# Fitting a minibinder to the helical face of a carrier domain

A surface built largely from small side chains gives a binder little to grip. At this site on a carrier domain-containing protein from Frankiaceae, valine and alanine lie along a helix with serine and threonine near one end and arginine near the other. A binder has to cover the nonpolar middle without stranding those polar groups away from water.

The target, possibly one domain of the full protein: MGFRDVYEEAVIDAFVRSLADSGAVVTPASDFFLLGGTSVLGAQLVASLRQALPVKVTIRDLFRARSAGALADVLRARAVQP

The starting 78-residue minibinder: SPVSKVRRRAKRALKQALGVLIRLVDVNPNSPVAQKAFKVLRKVEKMLKSDSPAVLREAIRISRAARKVLRKELAKEQ

Backbone model:
């Protein structure tokens, strides 16, 4: 069992929930859209992250980052430097 | 192509509706209107894969109707 920070854990959980119907295996490197993510699923994912995390998350953040790890890095940096 | 042009319009209409939907969920995460809108817009996304201009125009209509409903609901929350 690894020690993930709250941002990586939240984003990976959100990817898993959004992509559950695809049966995809999600890692920090996984590309949301290559695993079957869509704009609507991405919007739903962003909305859930905005409720779970103390930082603002946008759909543009997801489109730019694409992967769970990259998105977590963006959000973590945003929380440290308000 | 005419189909390509209508598809671009449909994608834009969907994106605009999603923008309002995200704002609504931000202020009311359990909104029944938002939950229904996600289901409706997932169907619109599937329609965007069609090569039928009629289906694509219907996707535009649905997206714009959803956006209007979402805007009204968002106004009640503010």
């Amino acid at each position: 069992m690894g020690f993930r920070d709250v941002y990586e854990e939240a984003v990976i959980d959100a990817f898993v929930r959004s992509l559950a119907d695809s049966g995809a295996v999600v890692t920090p490197a996984s590309d949301f859209f290559l695993l079957g993510g869509t704009s609507v699923l991405g919007a739903q994912l962003v909305a859930s992250l905005r409720q779970a995390l103390p930082v603002k998350v946008t759909i543009r953040d997801l489109f730019r980052a694409r992967s769970a790890g990259a998105l977590a890095d963006v959000l973590r940096a945003r929380a440290v430097q308000p | 192509s005419p189909v390509s042009k209508v598809r671009r319009r449909a994608k834009r209409a969907l994106k605009q509706a999603l923008g309002v939907l995200i704002r609504l969920v931000d202020v009311n995460p359990n909104s029944p209107v938002a939950q229904k809108a996600f289901k409706v817009l997932r169907k619109v996304e599937k329609m965007l894969k069609s090569d039928s201009p009629a289906v694509l125009r219907e996707a535009i209509r649905i997206s714009r109707a959803a956006r209007k409903v979402l805007r009204k609901e968002l106004a009640k929350e503010q």

All structures and effects on binding here were computed, so they are plausible guesses rather than measurements. Every edit was made in the binder, and each mutant was compared with the parent sequence, meaning the best design up to then. Only a predicted improvement replaced that parent.

## Mutant 1: L14->K/L18->M/I22->L

In the binder's first helix, L14 grazed target V40, L18 lay against target S39 and V40, and I22 reached target I59. The predicted affinity conferred by these edits roughly equalled that of the parent sequence, so they were dropped.

K14 hydrogen-bonded to target S39 and leaned on V40, M18 added target A43, and L22 exchanged target I59 for A43, A47 and a backbone hydrogen bond with R50. Binder E45 also gained a hydrogen bond to target S39. The cost of desolvating and ordering flexible side chains may have cancelled these additions.

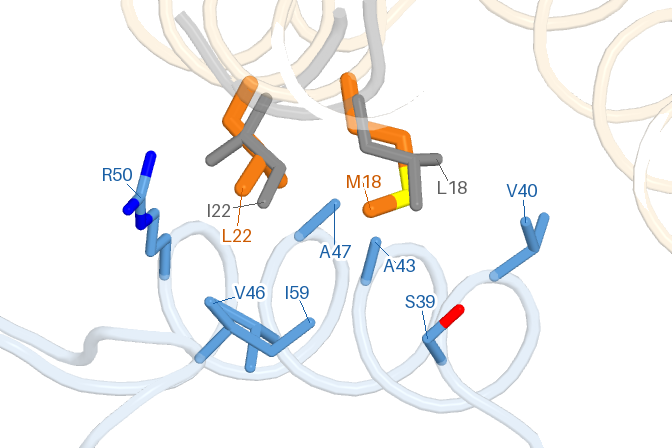
L18->M and I22->L, with old side chains gray, new ones orange and target residues, including S39, A43 and I59, blue. Dashes in these pictures mark polar contacts in a single prediction; a bond that most other predictions lack is treated as absent in the text.

## Mutant 2: K36->R/L41->Q/K43->R

In the second helix, binder K36 and K43 had no lasting contact with the target, while binder L41 brushed target V40. Next to the parent sequence, this mutant was predicted to bind better, and all three edits were carried forward.

The arginines found no steady partner, and Q41 still only brushed target V40. Elsewhere, binder K15 picked up target F63, L18 target A43 and I22 target V46, while binder R42 lost target L41. The binder may have settled differently, though no single edit could be credited.

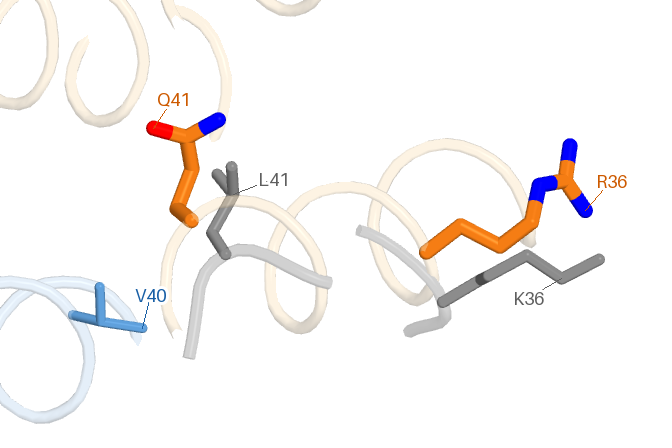
L41->Q and K36->R, shown with target V40.

## Mutant 3: I22->V/V25->S/P29->L

In the first helix, I22 now rested on target A43, V46 and R50, and V25 on target A47. P29, in the following loop, met target Q51. The predicted change in binding was a large decrease.

No reliable bound arrangement emerged, leaving no new contacts to read. Shrinking two neighboring nonpolar side chains plausibly uncovered the target helix, although losing the loop's proline could also have mattered.

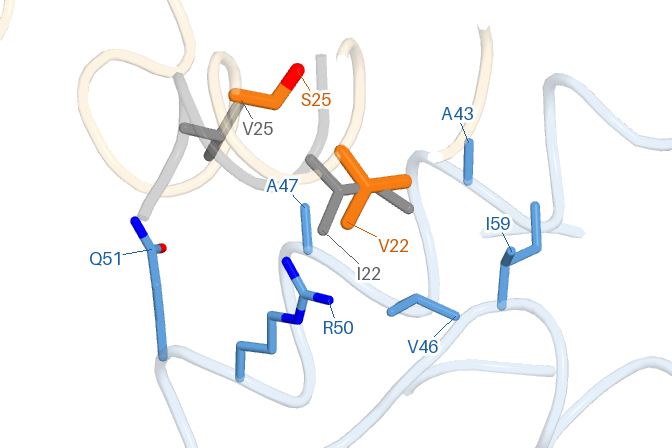
I22->V and V25->S beside target A43, V46, A47 and R50.

## Mutant 4: L18->M/V25->S/P29->N

L18 covered target S39, V40 and A43, with V25 on target A47 and P29 on target Q51. For this mutant, the computed strength of binding shrank sharply.

The binder could not be placed with confidence. Serine at 25 and the loss of proline were shared with mutant 3, making both suspects without clearing the methionine.

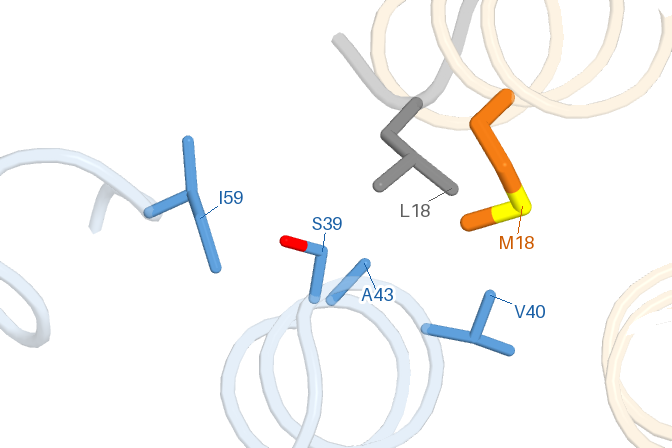
L18->M with target S39, V40, A43 and I59.

## Mutant 5: L14->A/D26->R/E45->D

L14 skimmed target S39 and V40, and D26, late in the first helix, formed a salt bridge with target R50. From the second helix, E45 hydrogen-bonded to target T38 and the backbone of S39 and V40. Put simply, the edits were predicted to make the binder stick far less tightly.

Its position became uncertain. Arginine at 26 would face a like charge, and aspartate at 45 might fall short of the target backbone. Either could have sufficed.

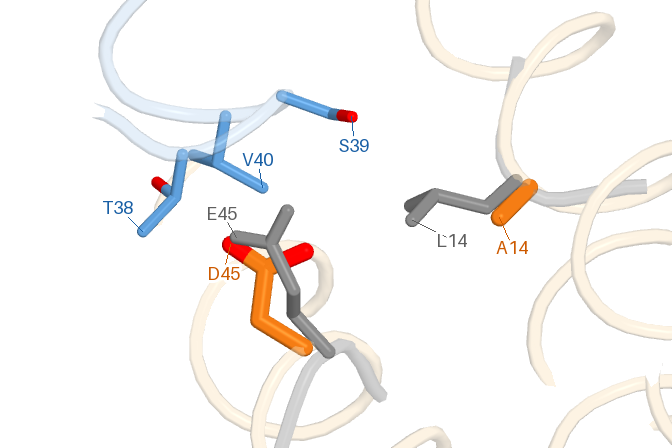
E45->D and L14->A, laid onto the parent's pose near target T38, S39 and V40.

## Mutant 6: V25->Q/P29->M/E45->Y

V25 and P29 touched target A47 and Q51, while E45 sat over target T38, S39 and V40. The expected affinity of this mutant trailed that of the parent sequence by a wide margin.

There was no trustworthy complex to inspect. The first turn of a helix exposes backbone NH groups that suit a carboxylate, and a bulky, neutral tyrosine probably served them poorly, though the other edits may have contributed.

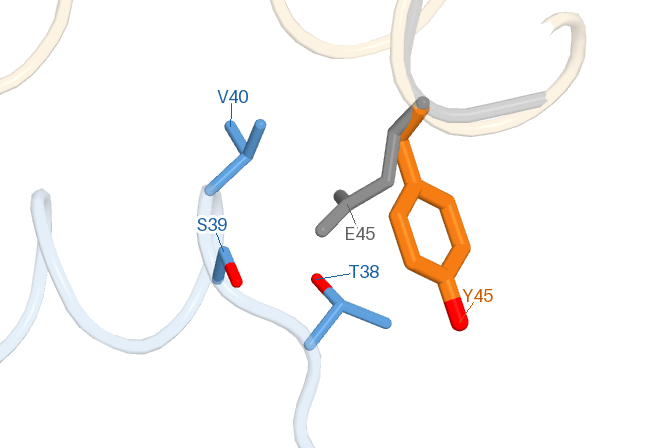
E45->Y, superimposed on the parent's pose beside target T38, S39 and V40.

## Mutant 7: V25->T

Binder V25 sat against the methyl group of target A47. Compared with the parent sequence, the mutant was modelled as binding about equally well, and valine stayed.

T25 kept that contact and added a backbone hydrogen bond with target Q51. Threonine has nearly the branched shape of valine, which suggested that shape mattered more here than a wholly nonpolar surface.

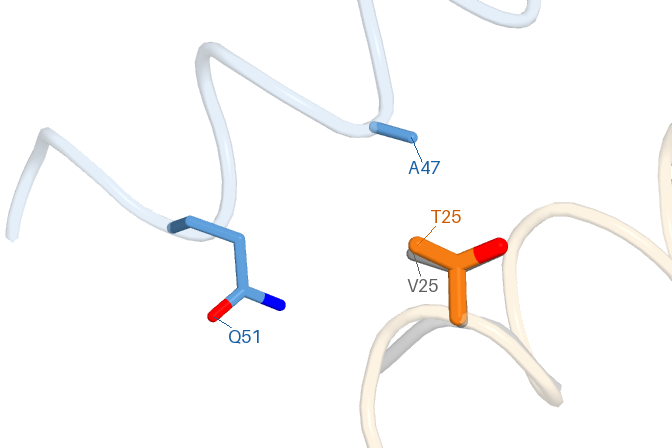
V25->T next to target A47 and Q51.

## Mutant 8: D26->E

Binder D26 paired with target R50, and this edit kept the charge while adding a methylene. The computed effect on binding was a steep decrease.

No convincing docking remained. Since the edit stood alone, negative charge was evidently insufficient. The salt bridge may have depended on aspartate's shorter reach, or aspartate may have better suited the end of the binder's helix.

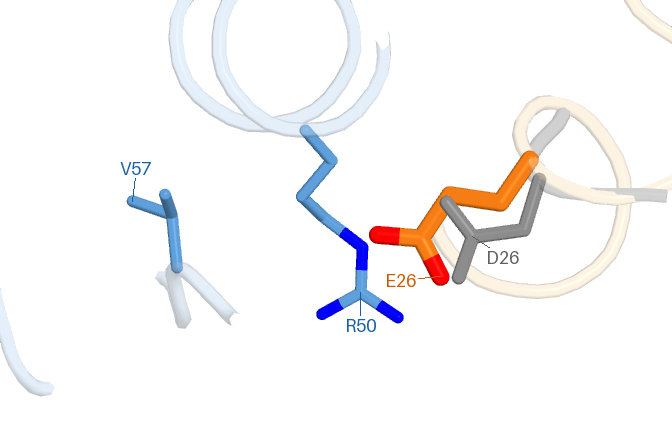
D26->E, laid onto the parent's pose with target R50 and V57.

## Mutant 9: L14->F/L18->A/R42->N

These binder residues surrounded target V40: L14 touched it lightly, R42 leaned on it from the second helix, and L18 covered it along with target S39 and A43. The predicted strength of binding fell greatly.

The complex was left undefined. Trimming L18 to alanine likely removed central nonpolar packing that a larger residue at the rim could not replace, although the edits were not separated.

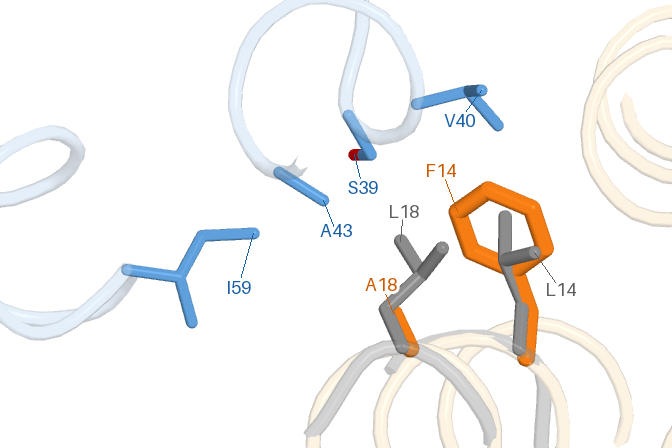
L18->A and L14->F, overlaid on the parent's pose near target S39, V40 and A43.

## Mutant 10: L14->A/P29->N/F38->M

L14 lay at the edge of target S39 and V40, P29 met target Q51, and F38, in the second helix, rested on target A43 and Q44. In short, the mutant was expected to hold the target much less tightly.

Its contacts could not be assigned. A flexible methionine may have covered the shallow surface less well than a flat ring, but the proline had again gone too.

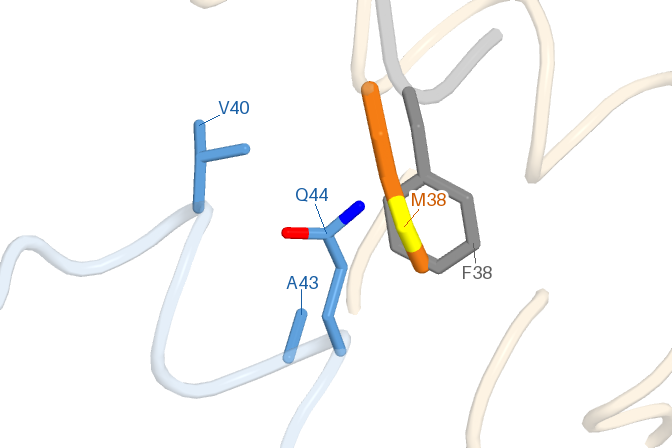
F38->M with target V40, A43 and Q44.

## Mutant 11: R42->Q

Binder R42 lay against target V40, with no salt bridge to the target. The predicted affinity conferred by R42->Q exceeded that of the parent sequence, and the edit was kept.

Q42 only grazed target V40, and binder E45 lost its hydrogen bond to target T38, so the contacts did not explain the gain. Perhaps a neutral amide was easier than a charge to accommodate beside a nonpolar patch.

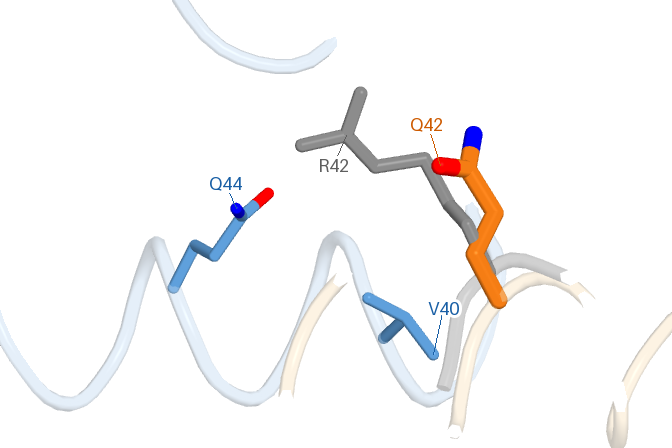
R42->Q beside target V40 and Q44.

## Mutant 12: Q16->R/A37->G/V40->T

Binder Q16 in the first helix, and binder A37 and V40 in the second, made no persistent contact with the target. Next to the parent sequence, this mutant was predicted to bind far better, and it became the new parent.

None of the replacements engaged the target steadily either, leaving the result unexplained by contacts. One possibility was a change in how the binder's own helices fitted together, but the credit belonged to the set.

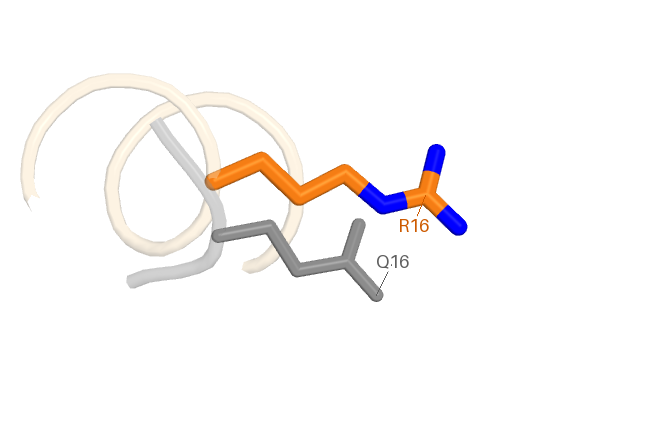
Q16->R, with no target residue near enough to be drawn.

## Mutant 13: F38->R

The ring of binder F38 lay across target A43 and Q44. The modelled change in binding was a large drop.

The binder no longer had a well-defined seat. This lone edit showed that the position mattered, probably because a charged, strongly hydrated side chain made a poor cover for the target's alanine.

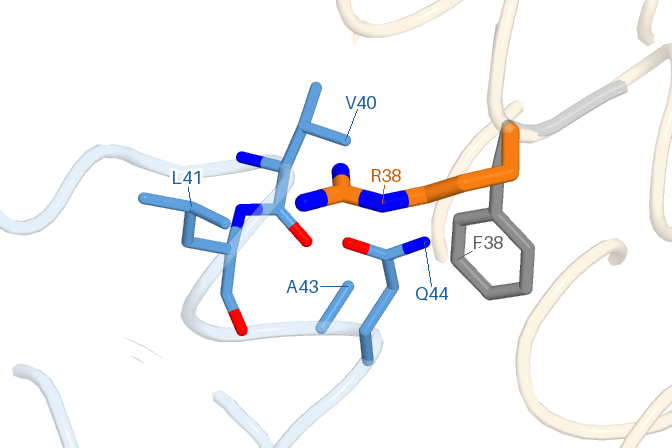
F38->R, placed on the parent's pose among target V40, L41, A43 and Q44.

## Mutant 14: D26->N/Q42->I/E45->D

D26 paired with target R50, and Q42 by now rested on target V40. E45 hydrogen-bonded to target S39 and to the backbone of S39 and V40. For this mutant, the expected strength of binding dwindled severely.

No dependable arrangement was found. Neutralizing one acid and shortening the other may have loosened both ends of the interface, obscuring any effect of the isoleucine.

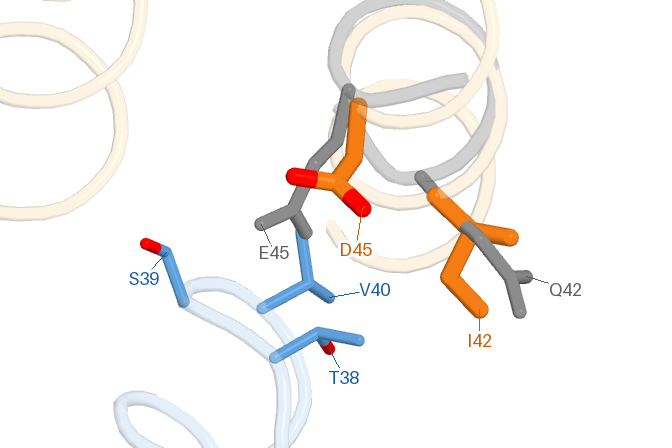
E45->D and Q42->I, laid onto the parent's pose by target T38, S39 and V40.

## Mutant 15: L18->M

Binder L18 nestled against target S39, V40 and A43. Put simply, L18->M was predicted to make the binder stick much more weakly.

Its placement was too doubtful to give contacts. Methionine had been tolerated in mutant 1, alongside K14 and L22 in the starting design, so the preference for leucine's compact, branched shape seemed to depend on the surrounding sequence.

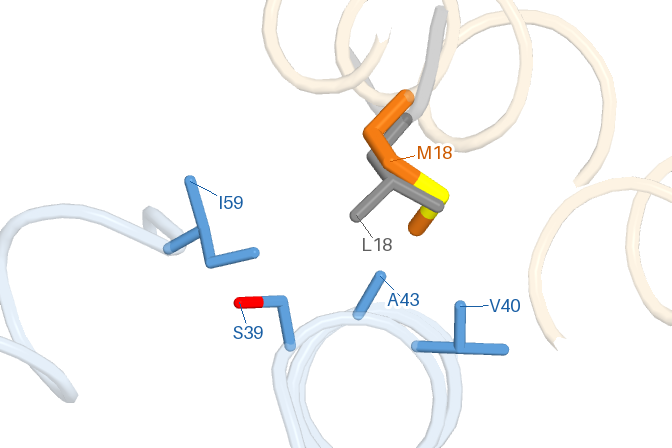
L18->M, superimposed on the parent's pose with target S39, V40, A43 and I59.

## Mutant 16: L14->F/F38->I/E45->K

L14 lightly touched target S39 and V40, F38 covered target A43 and Q44, and E45 capped the start of that target helix. The computed affinity fell far behind that of the parent sequence.

No clear binding mode survived. Lysine cannot accept hydrogen bonds from backbone NH groups as glutamate does, and isoleucine lacks a broad aromatic face, so either edit could have been responsible.

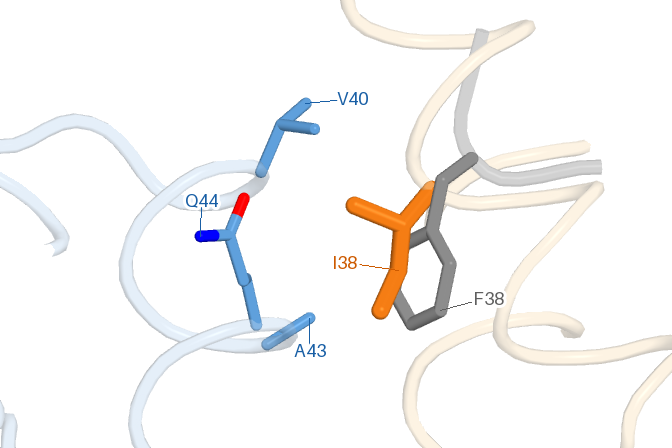
F38->I near target V40, A43 and Q44.

## Mutant 17: D26->I/P29->S/Q41->E

D26 and P29 engaged target R50 and Q51, respectively, while binder Q41 just reached target V40. Against the parent sequence, this mutant was predicted to bind far worse.

The interface could not be reliably modelled. Loss of the salt bridge was a likely contributor, as every replacement of D26 had accompanied a large predicted loss. The same held for P29, which had never been edited alone.

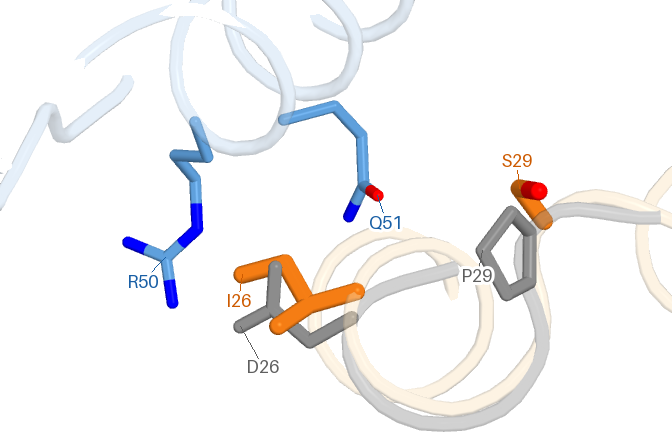
D26->I and P29->S, overlaid on the parent's pose beside target R50 and Q51.

## Mutant 18: V25->T/G37->A/Q41->L

V25 touched target A47, binder G37 had no steady partner on the target, and binder Q41 skimmed target V40. The predicted change in binding was a sharp decrease, and the parent sequence stood.

The bound geometry was again unresolved. Threonine had been about neutral in mutant 7, which cast suspicion on the reversions at 37 and 41, although it might have behaved differently in this later parent.

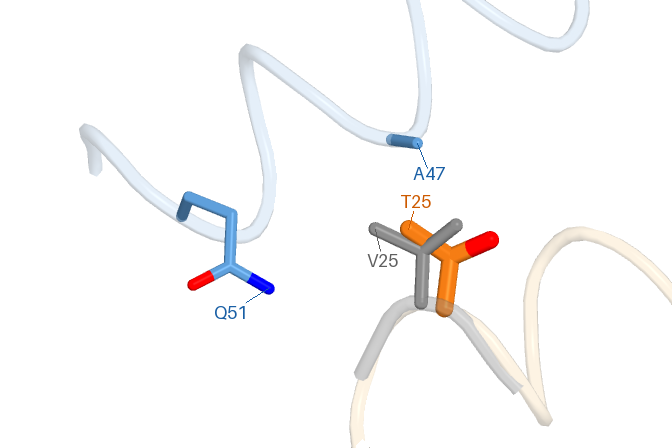
V25->T with target A47 and Q51.

## What this target wants from a binder

The best design was mutant 12, which carried Q16->R/K36->R/A37->G/V40->T/L41->Q/R42->Q/K43->R and was predicted to bind far better than the starting design.

Its sequence: SPVSKVRRRAKRALKRALGVLIRLVDVNPNSPVAQRGFKTQQRVEKMLKSDSPAVLREAIRISRAARKVLRKELAKEQ

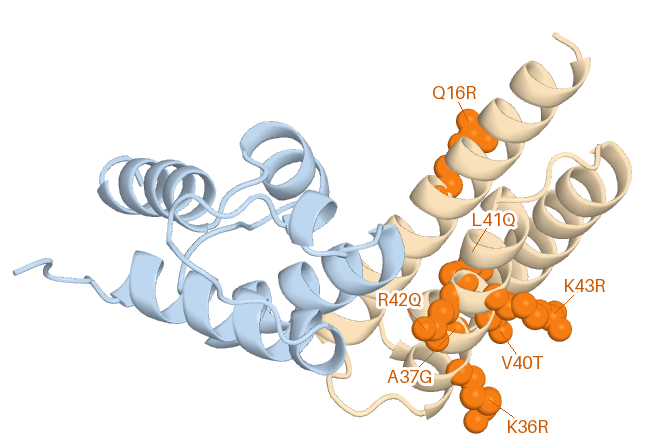
The whole final complex, with the target pale blue, the binder pale orange and side chains that differ from the start as orange spheres.

The predictions favored a nonpolar center held between two acids. Binder L18 covered target S39, V40 and A43, I22 lay on target A43, V46 and R50, and the ring of F38 spanned target A43 and Q44. A small branched residue at 25 suited target A47, while binder K15, P29 and Q42 lined the rim against target F63, Q51 and V40. At one end, aspartate at 26 paired with target R50. At the other, glutamate at 45 met the exposed backbone of target S39 and V40, though it was only ever edited in combination.

The predictions argued against lengthening D26, putting arginine at 38 or, in the final background, methionine at 18. Less directly, they disfavored replacing E45 or P29 and shrinking the central side chains. The computed gains came from leaving that core intact, choosing glutamine over arginine at 42, and editing groups of positions that had little or no contact with the target.